The target is an Immunity protein 35 domain-containing protein, or possibly one domain of it.

Target sequence: MQLEKELDIAEISAALHPKRRIVVLQREDGLYTYAEQYHYVSHYEGKIIAEGWATLPSDDIFSTSEIAETEGRAAFSRRYGVAY

Starting minibinder sequence: DKLKELIEYFYKNFGPSENSRKTYEELKKMGIDMEALEREIRKLFPDLSENIQEEIILIFEALYREFQ

Predicted structure:
């Protein structure tokens, strides 16, 4: 999978990991998907030992990046009850 | 209990890391598939809201998809 576009970071205070975003990915077959990501920060003995973005499961496939983006924004807004 | 501690450590700390593979291997060694893990998460963390339980389940689903 190849990163096509990163959408804006949202703060979802009620989520387990509050920093969330949607990314649009291009599949190896040339079609597109969207995925939700969360930002993680791992601690050990009071020190940050790792941080980055983790990707949640994604199953929906679309013919264009524009459709994937539109559907990803709608899914995110619906899931969290926010404008996105 | 060993399972609860394993689940709690992972969801509190991570995305992909060397601990992700170790966590998956320990779950596999215990013979726990994703369906069973979902049931255990709901049972072991009853004080967490349904929304938070669902988030934990999604985190582990991503883990299982990565290493399966």
């Amino acid at each position: 999978m190849q990163l096509e576009k990163e959408l804006d970071i949202a703060e979802i205070s009620a989520a387990l990991h509050p920093k969330r975003r949607i990314v649009v990915l291009q599949r190896e077959d040339g079609l597109y998907t969207y995925a939700e990501q969360y930002h993680y920060v791992s601690h050990y003995e009071g020190k940050i030992i790792a941080e980055g973005w983790a990707t949640l499961p994604s199953d929906d496939i679309f013919s264009t990046s524009e459709i994937a983006e539109t559907e990803g924004r709608a899914a995110f807004s619906r899931r969290y009850g926010v404008a996105y | 209990d060993k399972l609860k501690e394993l689940i709690e450590y992972f969801y509190k700390n991570f995305g992909p890391s060397e601990n992700s593979r170790k966590t998956y291997e320990e779950l596999k060694k215990m013979g726990i598939d994703m369906e069973a893990l979902e049931r255990e998460i709901r049972k072991l963390f009853p004080d967490l809201s349904e929304n938070i339980q669902e988030e934990i389940i999604l985190i582990f689903e991503a883990l299982y998809r990565e290493f399966q």

All structures and binding outcomes here are computed predictions of the interface, untested by experiment.

## Variant 1: position 51

Substituting N to L at position 51, in the binder's fourth helix, gives a better predicted binder. Asparagine has no lasting contact with the target, whereas leucine rests against target A14 and Y80, probably adding a hydrophobic anchor. Binder E54 also gains a salt bridge to target R79 and binder E55 settles against target R20, although binder Y11 loses its backbone hydrogen bond to target H17. This variant becomes the parent.

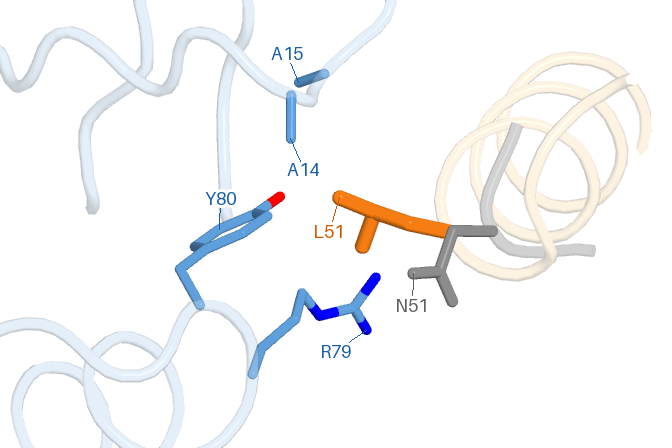
N to L at position 51, with the old side chain in gray, the new in orange, and target A14, A15, R79 and Y80 in blue. These views use one predicted model apiece and draw its polar contacts as dashes; the text counts only contacts that most of the models share.

## Variant 2: position 52

With I to K at position 52, the design is a much poorer predicted binder. Isoleucine only grazes target A14 and L16, yet the lysine variant cannot be placed reliably. A longer, charged side chain may fit badly at this nonpolar spot, and I52 stays.

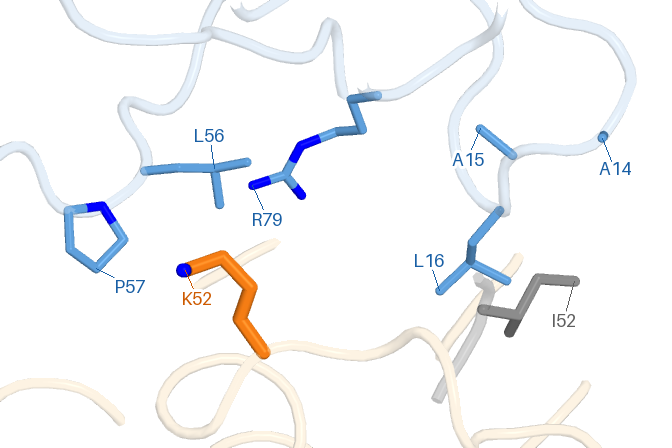
I to K at position 52, overlaid on the parent's pose near target A14, A15 and L16.

## Variant 3: position 65

R to F at position 65 yields a much poorer predicted binder. Arginine lies against target P57 and forms a salt bridge with target D59. Phenylalanine cannot pair with that acid, which may explain why no dependable binding mode emerges.

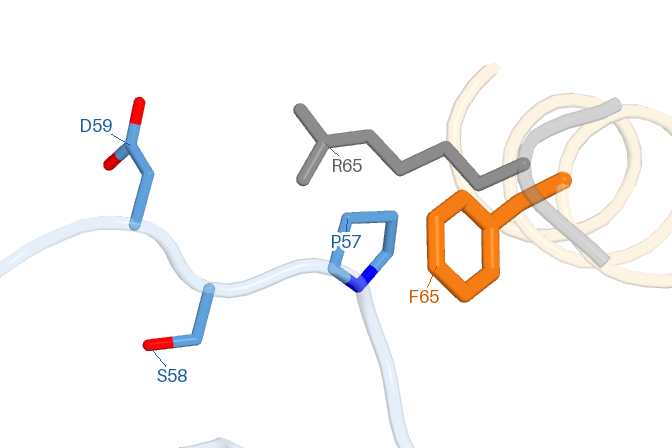
R to F at position 65, beside target P57, S58 and D59.

## Variant 4: position 51

The variant carrying L to V at position 51 is a far poorer predicted binder. Leucine's contacts with target A14 and Y80 disappear. Valine is also hydrophobic but probably too short to reach them, so the parent keeps L51.

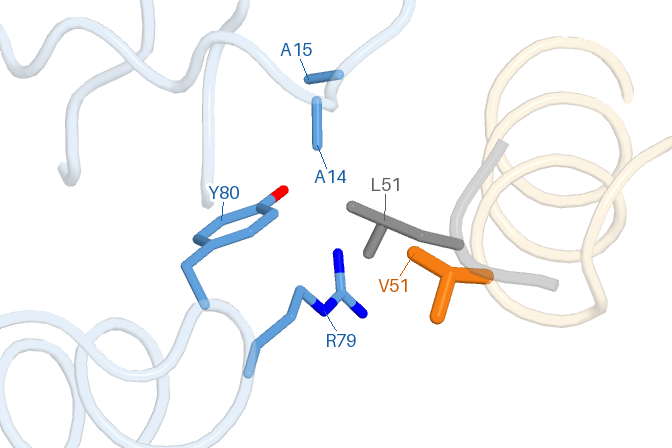
L to V at position 51, with target A14, A15, R79 and Y80.

## Variant 5: position 59

I to M at position 59 produces a comparable predicted binder. Both side chains meet target Y38, and the flexible methionine also reaches target H17. The extra contact brings no evident benefit, and I59 is retained.

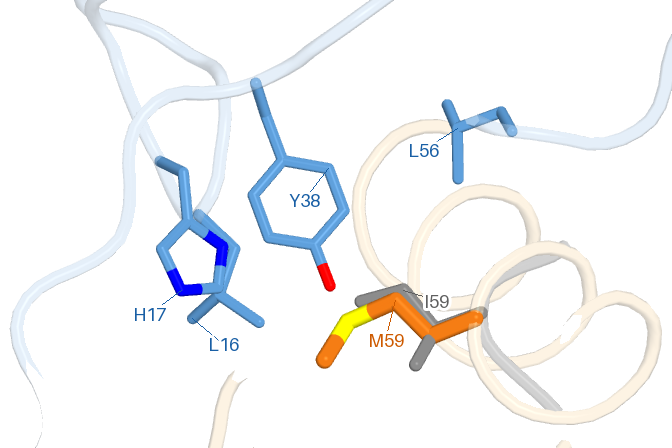
I to M at position 59, among target L16, H17, Y38 and L56.

## Variant 6: position 62

Changing A to M at position 62 makes a poorer predicted binder. Methionine keeps alanine's contact with target P57 and adds target Y38 and A54, but binder L58 loses its hold on that proline. The added bulk may disturb the fit of the helix.

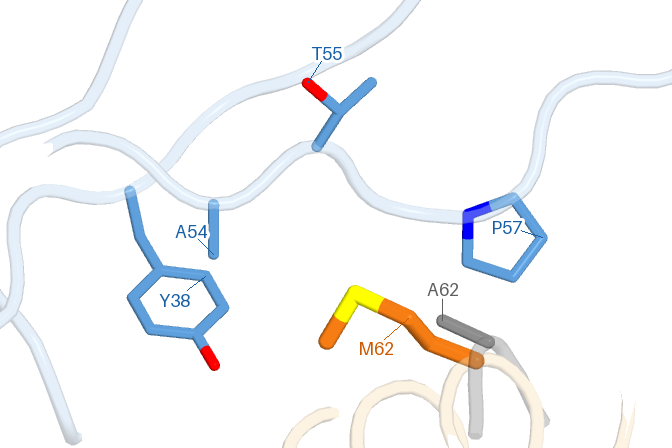
A to M at position 62, with target Y38, A54, T55 and P57.

## Variant 7: position 55

E to I at position 55 results in a much poorer predicted binder. Glutamate sits against target A15, L16 and R20, forms a salt bridge with that arginine, and hydrogen-bonds to the target's L16 and H17 backbone and H17 side chain. Isoleucine can make none of these polar interactions, a likely reason why its complex is uncertain.

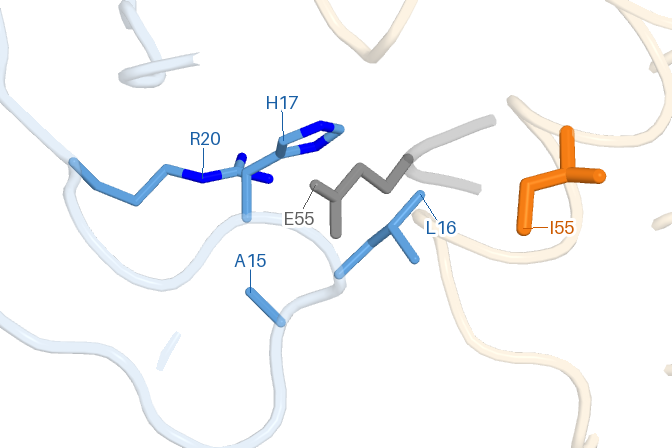
I in place of E at position 55, overlaid on the parent's pose beside target A15, L16, H17 and R20.

## Variant 8: position 62

After A to K at position 62, the design is a far poorer predicted binder. Lysine touches target T55 as well as alanine's partner P57, while binder L58 again parts from the proline. Both larger residues thus appear to crowd the site, and lysine's charge may add to the cost.

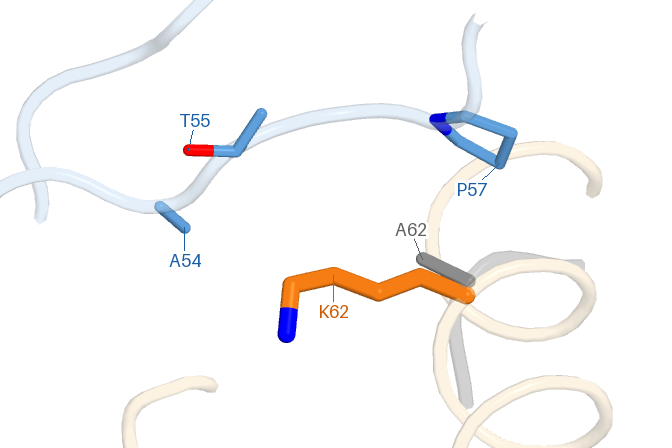
A to K at position 62, near target A54, T55 and P57.

## Variant 9: position 55

Substituting E to P at position 55 leaves a much poorer predicted binder, with no trustworthy placement on the target. Proline lacks the carboxylate that engages target L16, H17 and R20. Having no backbone amide hydrogen, it may also distort the fourth helix.

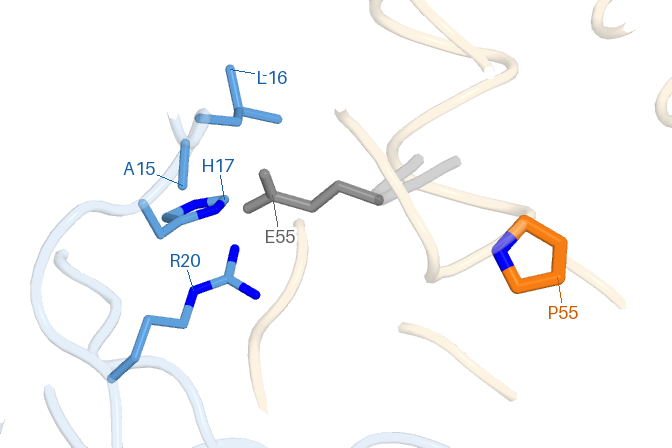
E to P at position 55, superimposed on the parent's pose with target A15, L16, H17 and R20.

## Variant 10: position 54

E to Y at position 54 gives a far poorer predicted binder. The parent's glutamate forms a salt bridge with target R79, whereas the tyrosine variant has no well-defined pose. A neutral aromatic ring apparently cannot replace the charge pair.

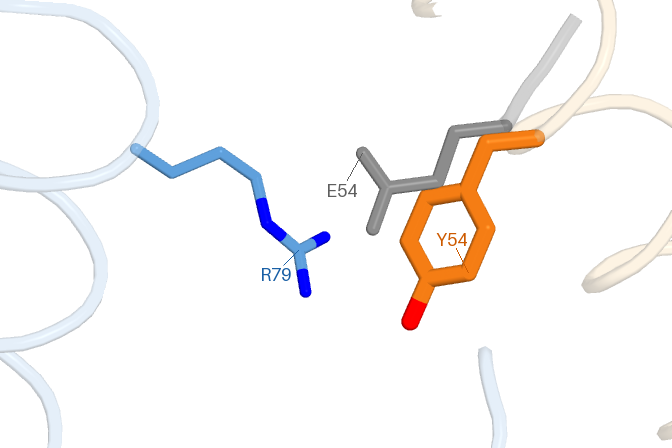
E to Y at position 54, beside target R79.

## Variant 11: position 11

In the binder's first helix, Y to W at position 11 makes a much poorer predicted binder. Tryptophan preserves the contact with target L16 and regains the backbone hydrogen bond to target H17. The salt bridge from binder E54 to target R79 is lost, although the contacts do not clearly explain so large a decline.

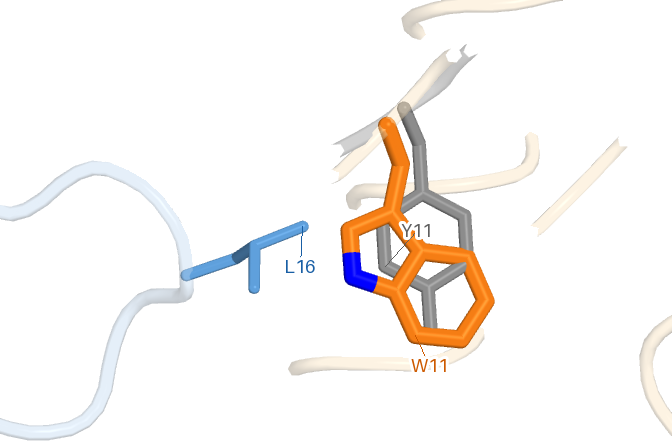
Y to W at position 11, next to target L16.

## Variant 12: position 52

The variant with I to W at position 52 is a much poorer predicted binder. Where isoleucine brushes target A14 and L16, tryptophan presses on target A15 and L16 and hydrogen-bonds to the backbone of target A14. These gains do not explain the outcome, but the site may need a compact side chain.

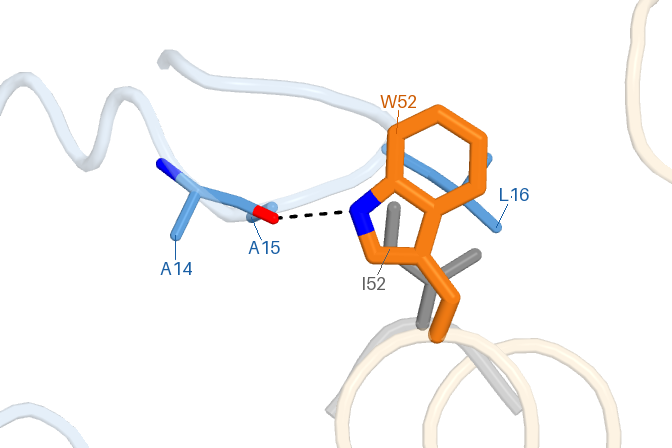
I to W at position 52, with target A14, A15 and L16.

## Variant 13: position 55

E to D at position 55 produces a far poorer predicted binder, whose position on the target is unresolved. Aspartate keeps the charge but is one methylene shorter. Bonding to both target R20 and the target backbone at L16 and H17 therefore seems to require glutamate's reach.

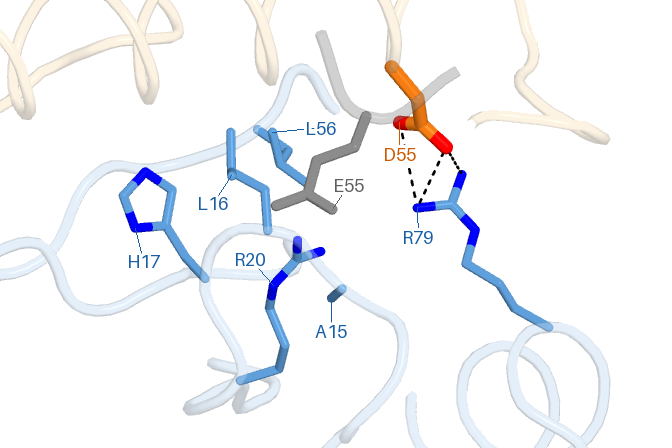
E to D at position 55, near target A15, L16, H17 and R20.

## Variant 14: position 14

F to P at position 14, in the loop after the binder's first helix, gives a much better predicted binder. Phenylalanine only skims target Y38 and S42, whereas proline nestles against target Y38 and Y40. Binder Y9 gains a hydrogen bond to the backbone of target H43, binder Y11 recovers its backbone bond to target H17, and binder N13 meets target S42, although binder P16 leaves target A54. Proline's rigid ring may both suit the aromatic surface and shape the loop so that its neighbours engage. This variant becomes the parent.

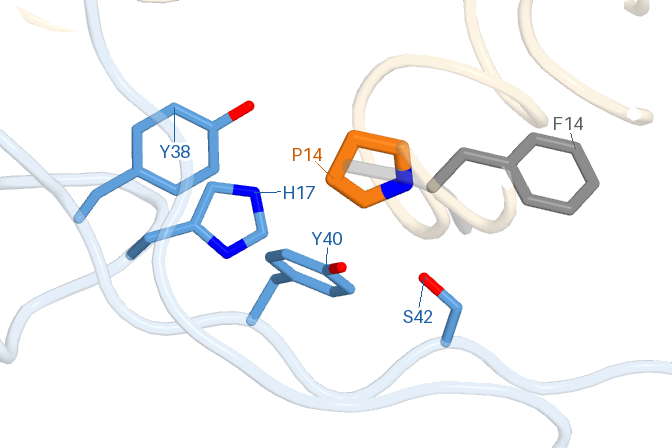
F to P at position 14, among target H17, Y38, Y40 and S42.

## Variant 15: position 2

With K to E at position 2, the design is about as good a predicted binder as the parent. Neither residue contacts the target consistently, which probably explains why reversing the charge matters little. K2 is kept.

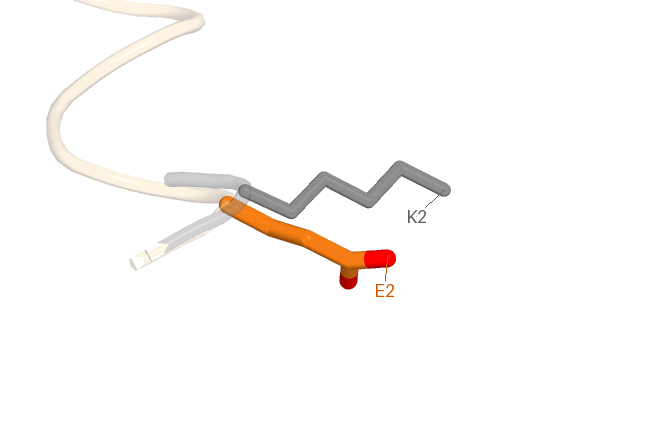
K to E at position 2, with no target residue near enough to draw.

## Variant 16: position 52

I to K at position 52, now alongside binder P14, yields a much poorer predicted binder. Isoleucine's light contacts with target A14, A15 and L16 give way to an uncertain complex. The altered loop evidently does not offset the apparent mismatch between lysine and this surface.

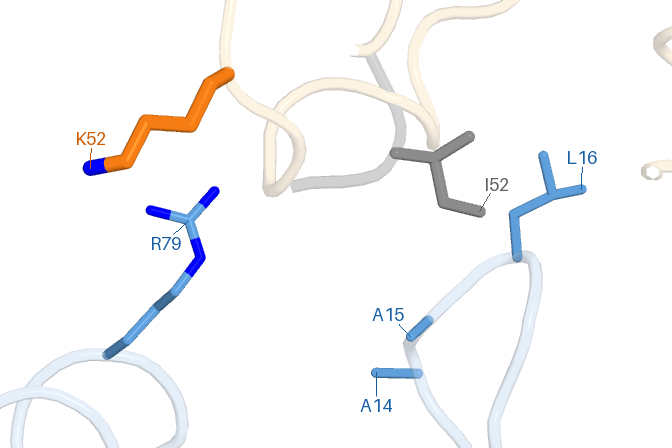
I to K at position 52, overlaid on the parent's pose with target A14, A15, L16 and R79.

## Variant 17: position 13

Changing N to F at position 13 gives a poorer predicted binder. Both residues lie against target S42 and H43, but phenylalanine lacks asparagine's hydrogen bond to the backbone of target H43. Binder E54 also loses its salt bridge to target R79. Either loss may contribute, and N13 stays.

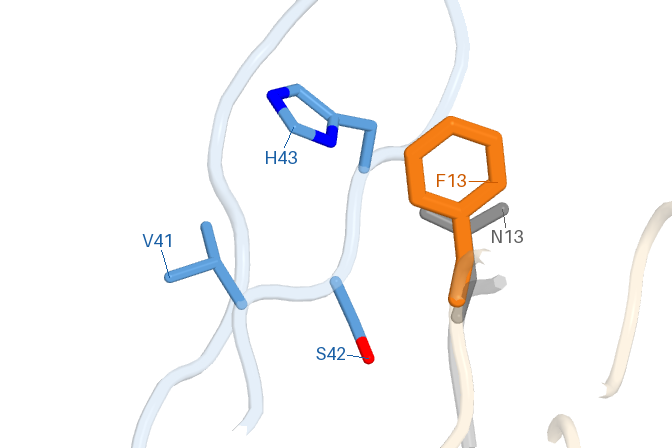
N to F at position 13, beside target V41, S42 and H43.

## The resulting design and the target's preferences

The best design is variant 14, which combines N to L at position 51 with F to P at position 14. It is a much better predicted binder than the starting design, and its interface is modelled with confidence.

Final sequence: DKLKELIEYFYKNPGPSENSRKTYEELKKMGIDMEALEREIRKLFPDLSELIQEEIILIFEALYREFQ

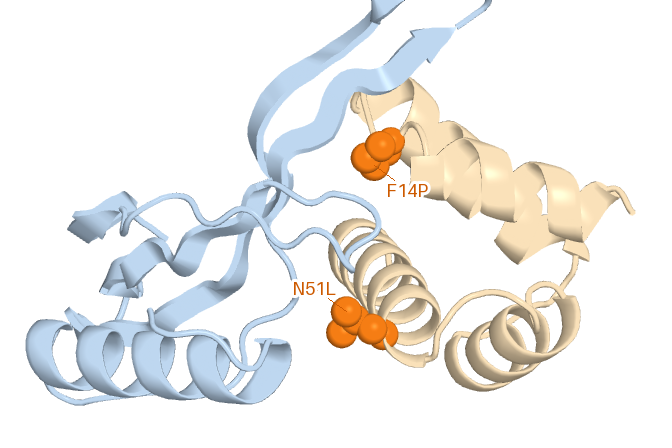
The final complex, with the target in pale blue, the binder in pale orange, and the substituted binder side chains P14 and L51 as orange spheres.

The predictions favor a fourth helix that complements the target's charges: E54 for target R79, R65 for target D59, and a full-length glutamate at 55 for target R20 and the target backbone at L16 and H17. Among nonpolar positions, they favor leucine at 51 to reach target A14 and Y80, isoleucine at 52, and a small alanine at 62 that leaves binder L58 against target P57. Isoleucine and methionine serve similarly at 59, against target Y38.

In the first helix and its loop, the models prefer tyrosine at 11 against target L16, a hydrogen-bonding asparagine at 13 for the backbone of target H43, and proline at 14 against target Y38 and Y40. They disfavor removing the charge pairs, shortening the side chains at 51 or 55, and enlarging those at 11, 13, 52 or 62, even where the larger residue touches more of the target.